# Side-chain swaps in a minibinder against the FKBP-type PPIase domain of trigger factor

The target is the FKBP-type PPIase domain of trigger factor from Prochlorococcus marinus.

Target sequence: GDIAVVSFSGTYDDDGSAIEGGSSESMDVDLEDGQMIPGFVEGIIGMSLGSEKTVDCHFPDDYSKEDARGRKASFVINLKELKTRELP

Starting minibinder sequence: SVQDALARANLFYARMEPRMKAALRYLDDDNKKVIKKANRAMKKMDKVIDKAAAEEDDDNKELVKEIQEAMGDFMSAFKDTEAAVRKKLQ

Structure prediction before any mutation:
């Protein structure tokens, strides 16, 4: 599967506060591996290289981390690189 | 870095914790070992996320490895849980 290298920063929608542990300057994201918060990978698909996009996500209502539980989040994502596994 | 590992763990756990919990609802006392492994993996994820959030040294490579291990252990436990659910539904 394709790997996207992104930077991002996240804020909670309700008060605009920064999400603790919600940012990265460089992260390799496997676009086929459905192990990321819903909406995050889906938002990266179709981005142009070097572009920026705001992606809406929602932490589960029963999430174990109280500070994030049930909160809506906005991630500003920058697509830095796109790595392809192999061409046919 | 610890901050990059923490970010990955947060995005991972937000997706995977509800999936593990949903799968565990299908299991009962006949699956004690699988349930115990899953509960330990969830506790480990909770602890490493808290530890990473409190960590001041972003170059703490041992903590990065611990976070990565916790996610791997979680995936191992989740796969065992899914297999047990499939067997129960046959």
């Amino acid at each position: 599967g394709d790997i996207a290298v992104v930077s991002f920063s996240g804020t909670y929608d309700d008060d605009g506060s920064a999400i603790e542990g919600g940012s990265s300057e460089s992260m390799d994201v496997d676009l086929e591996d459905g192990q990321m918060i819903p909406g995050f990978v889906e938002g990266i698909i179709g981005m142009s290289l070097g572009s920026e996009k705001t992606v809406d996500c929602h932490f589960p209502d029963d999430y174990s981390k109280e500070d994030a539980r049930g909160r809506k989040a906005s991630f500003v994502i920058n697509l830095k690189e796109l790595k392809t596994r192999e061409l046919p | 870095s610890v901050q990059d590992a923490l970010a990955r763990a947060n995005l991972f756990y937000a997706r995977m914790e509800p999936r593990m919990k949903a799968a565990l609802r299908y299991l009962d006392d006949d699956n004690k070992k699988v349930i115990k492994k899953a509960n330990r993996a969830m506790k480990k994820m909770d602890k490493v996320i808290d530890k990473a959030a409190a960590e001041e040294d972003d170059d703490n490579k041992e903590l990065v490895k611990e976070i990565q291990e916790a996610m791997g252990d979680f995936m191992s436990a989740f796969k065992d849980t899914e297999a047990a659910v499939r067997k129960k539904l046959q």

All structures and binding changes described here are computed from predicted interfaces, and none is measured.

## F12S

The predicted affinity of the F12S candidate comes out far behind that of the starting design, which remains the parent, meaning the best design so far. Phe12, in binder helix 1, rests against target Gln35, and with serine the binder cannot be placed reliably. Serine is probably too small to replace the ring's surface.

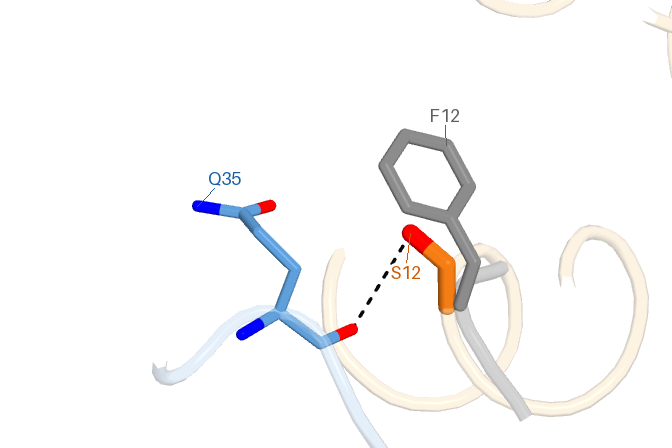
F12S beside target Gln35, with the old side chain in gray, the new one in orange and the target in blue. Only one of the repeated predictions is pictured each time, with dashes for its possible hydrogen bonds; only those that persist from model to model count as bonds in the text.

## N10I and L11G

With N10I and L11G, interaction is predicted to be strongly disfavoured. In the parent, Asn10 hydrogen-bonds to the backbone of target Glu20 and Gly21, while binder Leu11 nestles among target Phe8, Ile37, Phe40 and Phe75. No credible complex remains, and losing either the amide or the hydrophobic side chain could be responsible.

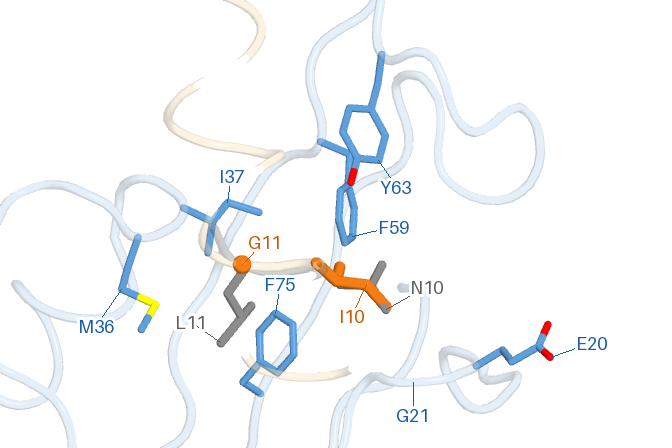
N10I and L11G laid onto the parent's pose, near target Glu20, Gly21, Ile37 and Phe75.

## Q3K and D4N

The affinity of the candidate carrying Q3K and D4N is estimated to be higher than the parent's. Binder position 3 only grazes target Ser23, as either glutamine or lysine. Binder Asn4 keeps the aspartate's hydrogen bond to target Ser24 and adds one to the backbone of Ser26, plausibly because an amide can donate as well as accept. Neither swap is tested alone, and both are carried forward.

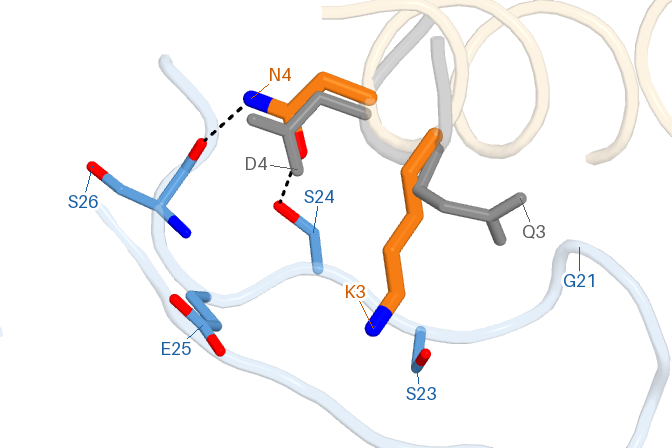
Q3K and D4N beside target Ser23, Ser24 and Ser26.

## E17R

The E17R candidate is expected to lose much of its affinity. Binder Glu17 lies against target Ser64, hydrogen-bonding to its side chain and backbone. Arginine is longer and cannot accept hydrogen bonds as a carboxylate does, which may explain why no dependable binding mode emerges.

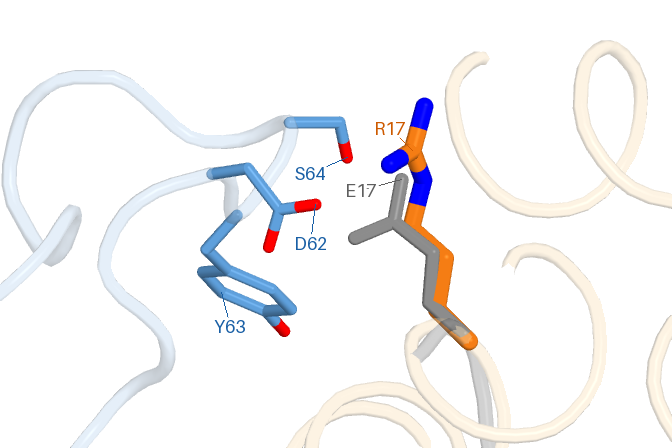
E17R laid onto the parent's pose, beside target Asp62, Tyr63 and Ser64.

## Y13F and N31D

When Y13F and N31D are applied, modelled binding strengthens, and both swaps enter the parent. Binder Tyr13 contacts only target Tyr63, whereas Phe13 also meets Ser64 and Lys65. Binder Asn10 and Ala14 gain backbone hydrogen bonds to target Tyr63, although binder Asp46 loses its bond to target Ser64. Removing the hydroxyl may let the ring settle closer to this loop. Position 31, in a binder loop, has no lasting target contact before or after, but its contribution cannot be excluded.

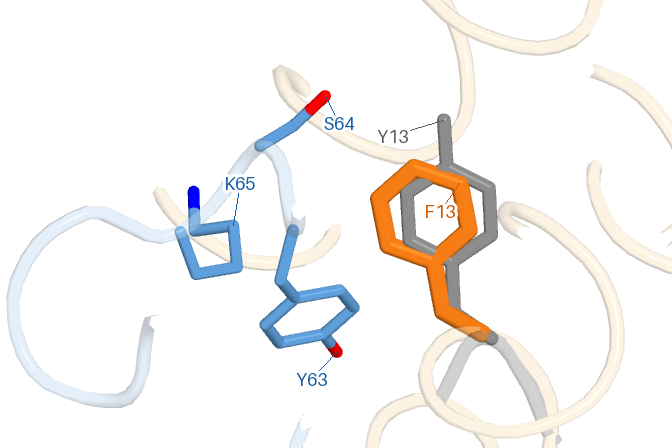
Y13F beside target Tyr63, Ser64 and Lys65.

## K21S

Set against the parent, K21S comes out behind in predicted affinity. Binder Lys21 hydrogen-bonds to the backbone of target Asp62, which serine appears too short to reach. Other contacts also lapse, including that of binder Phe13 with target Ser64.

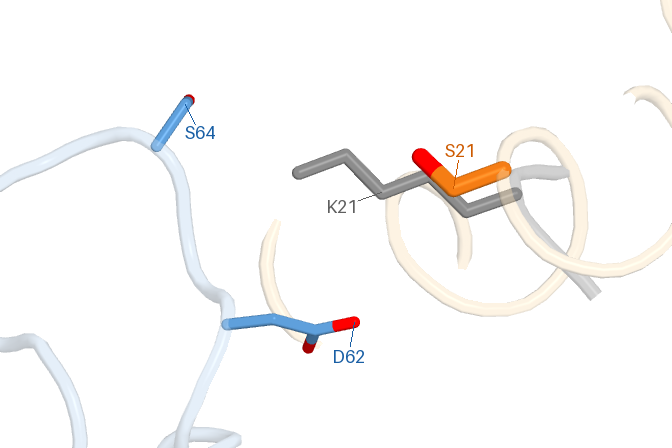
K21S with target Asp62 and Ser64.

## N10F and F13Q

Under N10F and F13Q, binding is computed to be heavily disfavoured, and the binder's placement becomes uncertain. Phenylalanine cannot reproduce the hydrogen bonds of the binder's Asn10 amide, while glutamine removes the ring lying along target Tyr63 to Lys65. Either mismatch might suffice.

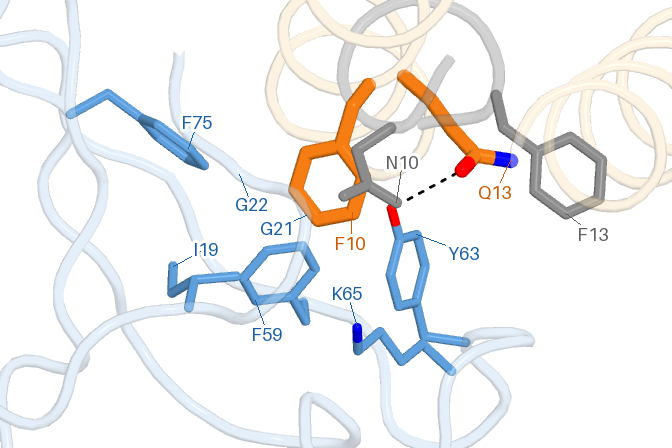
N10F and F13Q among target Gly21, Phe59, Tyr63 and Lys65.

## E17L and R19S

Affinity with E17L and R19S is estimated to be far below the parent's, and no convincing complex forms. Binder Arg19 only brushes target Gly34, so suspicion falls on binder Leu17, whose side chain cannot hydrogen-bond to target Ser64. That reading agrees with E17R.

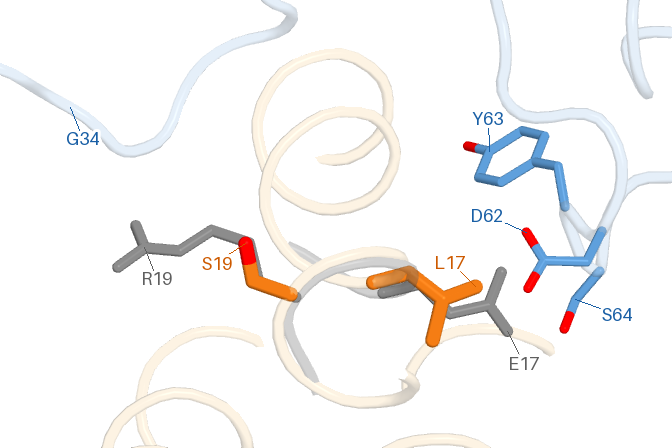
E17L and R19S laid onto the parent's pose, near target Gly34 and Ser64.

## L11F and P18M

The candidate with L11F and P18M is predicted to lose affinity sharply, leaving its orientation unresolved. The parent's Leu11 occupies a hydrophobic pocket of target Phe8, Met36, Ile37, Phe40 and Phe75, where a rigid ring may not fit. Binder Pro18 leans on target Pro60, and methionine could alter both that contact and the helix's shape.

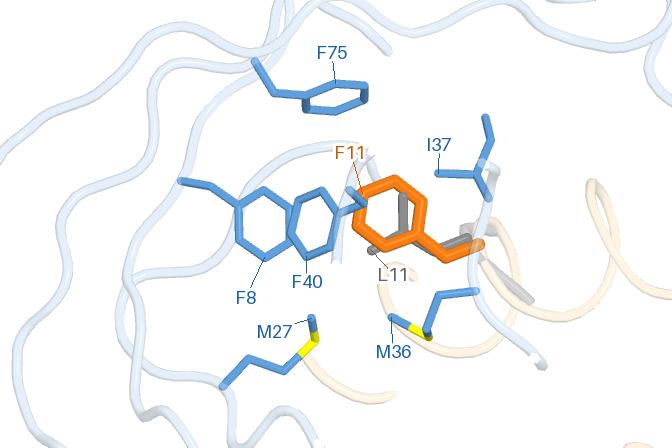
L11F among target Phe8, Met36, Ile37, Phe40 and Phe75.

## A14L and R15Y

With A14L and R15Y, binding is expected to weaken greatly, and no reliable arrangement is found. Binder Ala14 tucks against target Ile37, Phe59 and Tyr63, possibly leaving no room for leucine. Binder Arg15 runs along target Gln35, Met36 and Pro38 and hydrogen-bonds to the Gly34 backbone, a path that a stiff tyrosine may be unable to follow.

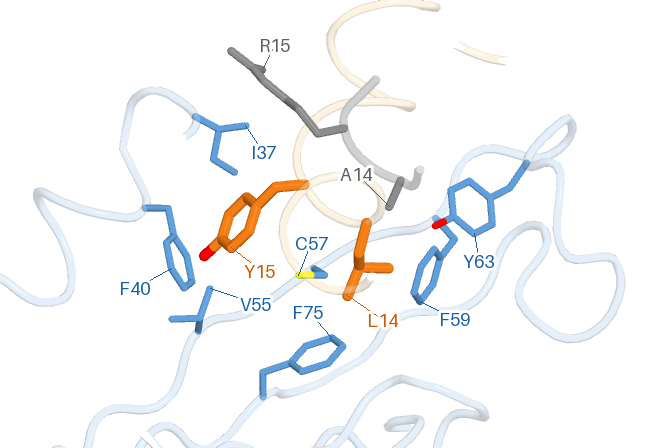
A14L and R15Y with target Ile37, Phe40, Phe59 and Tyr63.

## A7R and D46S

The computed affinity with A7R and D46S falls far behind the parent's, without a trustworthy bound structure. Binder Ala7 sits against target Phe8, where a long, charged arginine is probably hard to house. In binder helix 2, serine also forfeits the salt bridge from Asp46 to target Lys65.

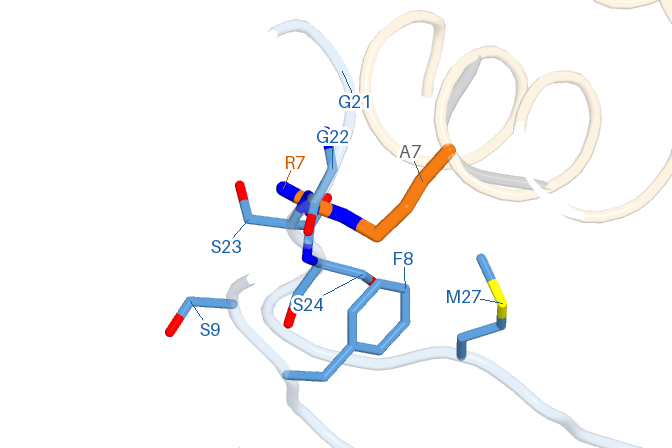
A7R laid onto the parent's pose, near target Phe8, Gly22 and Met27.

## R8Y and D46N

Under R8Y and D46N, interaction is predicted to be strongly disfavoured. Binder Tyr8 retains the arginine's contacts with target Met27 and Met36, but not its hydrogen bond to the Asp28 backbone. Binder Asn46 hydrogen-bonds to target Ser64 and Lys65 but lacks the salt bridge. These polar losses may both matter, as may lost packing elsewhere, such as binder Ala7 against target Phe8.

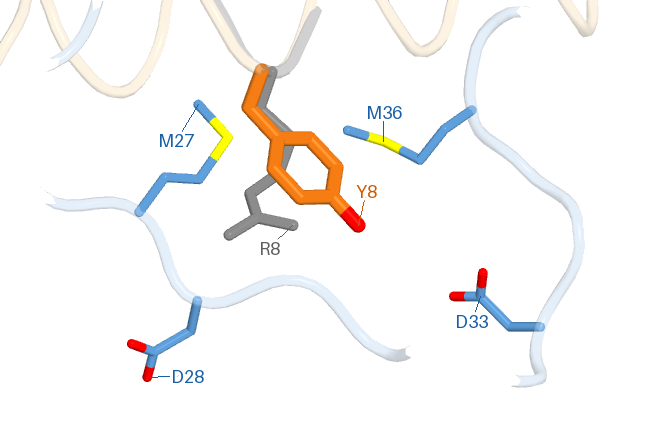
R8Y beside target Met27, Asp28 and Met36.

## N10L and L11V

The estimated affinity with N10L and L11V is much lower than the parent's, and the binder finds no clear position. Leucine resembles binder Asn10 in size but lacks its amide, while valine probably reaches less deeply than binder Leu11 into the target's pocket.

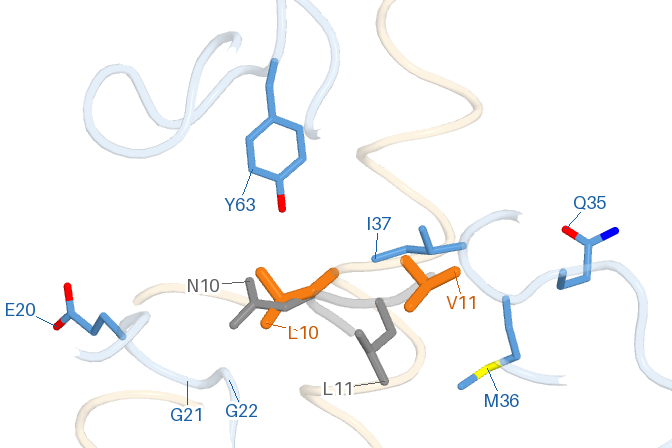
N10L and L11V near target Glu20, Gly21, Met36 and Ile37.

## R15H and D50Q

The candidate with R15H and D50Q is expected to suffer a large loss of affinity. Histidine puts a ring beside the target loop from Gly34 to Pro38, and glutamine removes the charge pairing binder Asp50 with target Lys65. The complex cannot be modelled reliably, and the effects cannot be separated.

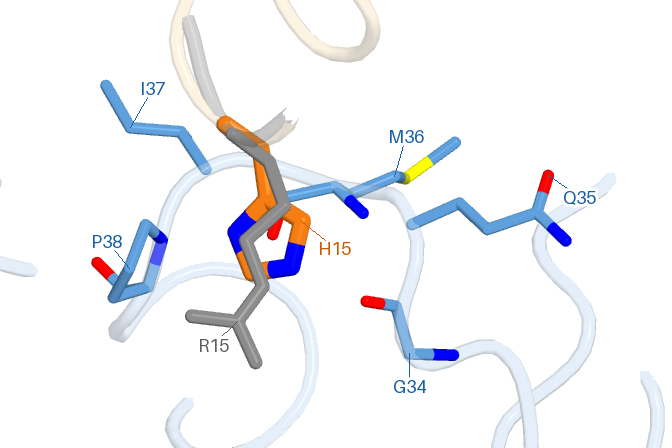
R15H laid onto the parent's pose, beside target Gly34 to Pro38.

## R8E

When R8E is applied, predicted binding weakens drastically and no well-defined complex remains. Binder Arg8 lies across target Met27 and Met36 and hydrogen-bonds to the Asp28 backbone. Glutamate cannot donate that bond, and the acidic target may repel it.

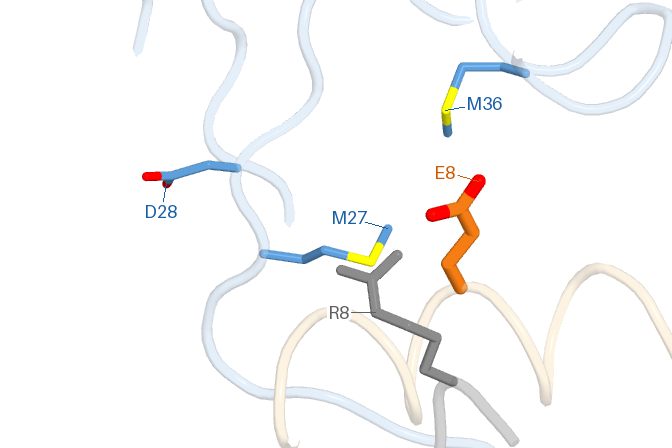
R8E with target Met27, Asp28 and Met36.

## I49E

The I49E candidate trails the parent in modelled affinity. Both isoleucine and glutamate rest against target Lys65, and the new charge yields no salt bridge. Contacts are lost in binder helix 1, including Ala7 with target Phe8, but the local contacts do not explain the decline.

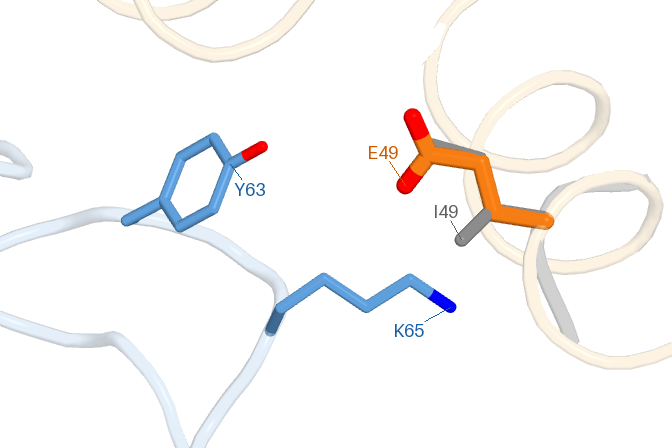
I49E beside target Tyr63 and Lys65.

## R15G

Under R15G, interaction is predicted to be favoured, and the swap joins the parent. Glycine only skims target Gln35 to Pro38, giving up the arginine's packing and hydrogen bond, and binder Arg8 loses contact with target Met36. However, binder Arg19, one helical turn along, now bonds to the backbone of target Gly34. Removing bulk may relieve crowding and admit this neighbour, although the contacts alone do not fully explain the gain.

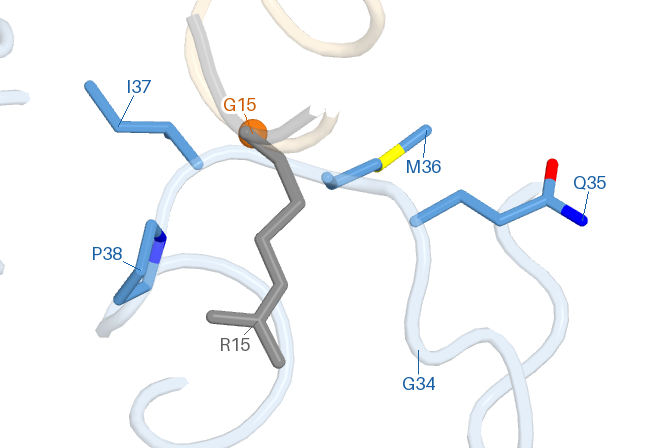
R15G beside target Gly34 to Pro38.

## F13V

The F13V candidate's affinity is estimated to be far lower than the parent's. Binder Val13 still touches target Tyr63 but no longer reaches Ser64 or Lys65, and binder Ala53 parts from target Glu20. The ring's reach therefore seems to matter beyond its hydrophobicity.

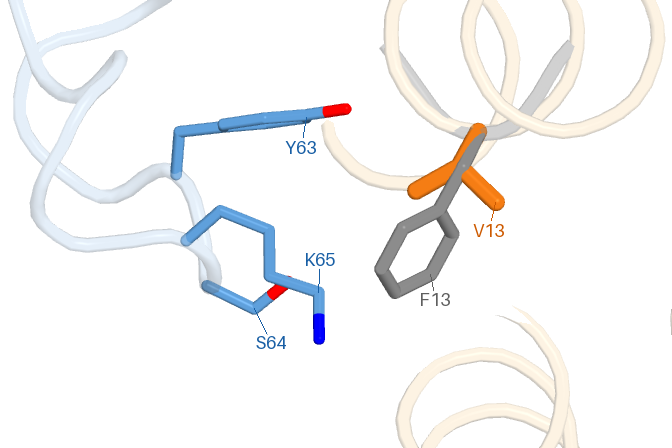
F13V with target Tyr63, Ser64 and Lys65.

## Q3K, D4N, Y13F, R15G and N31D together

The best design overall carries these five swaps and is predicted to bind far better than the starting design.

Final sequence: SVKNALARANLFFAGMEPRMKAALRYLDDDDKKVIKKANRAMKKMDKVIDKAAAEEDDDNKELVKEIQEAMGDFMSAFKDTEAAVRKKLQ

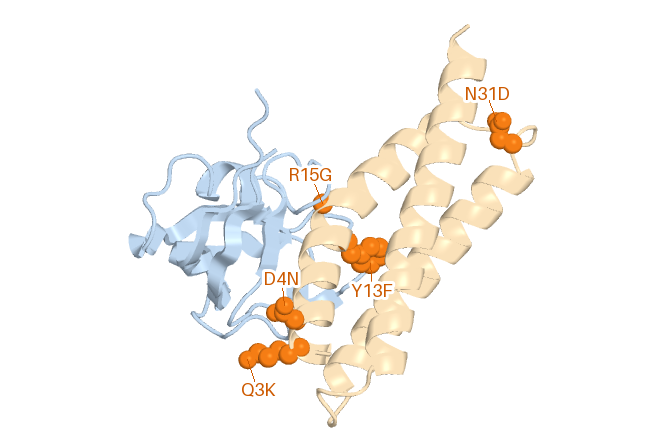
The whole final complex, with the target in pale blue, the binder in pale orange and the side chains that differ from the start as orange spheres.

The predictions favour an interface carried mainly by binder helix 1, with closely fitted nonpolar side chains. Leu11 fills the pocket around target Phe8 and Phe40, binder Ala14 fits beside target Phe59, and binder Phe12 and Phe13 cover target Gln35 and the Tyr63 loop, respectively. At binder position 15, glycine is preferred to arginine.

Around this centre, they favour polar groups that bond to the target, often through its backbone: amides at binder positions 4 and 10, arginine at 8, glutamate at 17 and lysine at 21. From helix 2, Asp46 and Asp50 pair with target Lys65.

Single swaps argue against small replacements for binder Phe12, Phe13 or Lys21, charge reversal at Arg8 or Glu17, and glutamate in place of Ile49. Less certainly, because the evidence comes from paired swaps, the predictions also discourage enlarging binder Ala7 or Ala14, resizing Leu11, making Asn10 hydrophobic, and neutralising Asp46 or Asp50.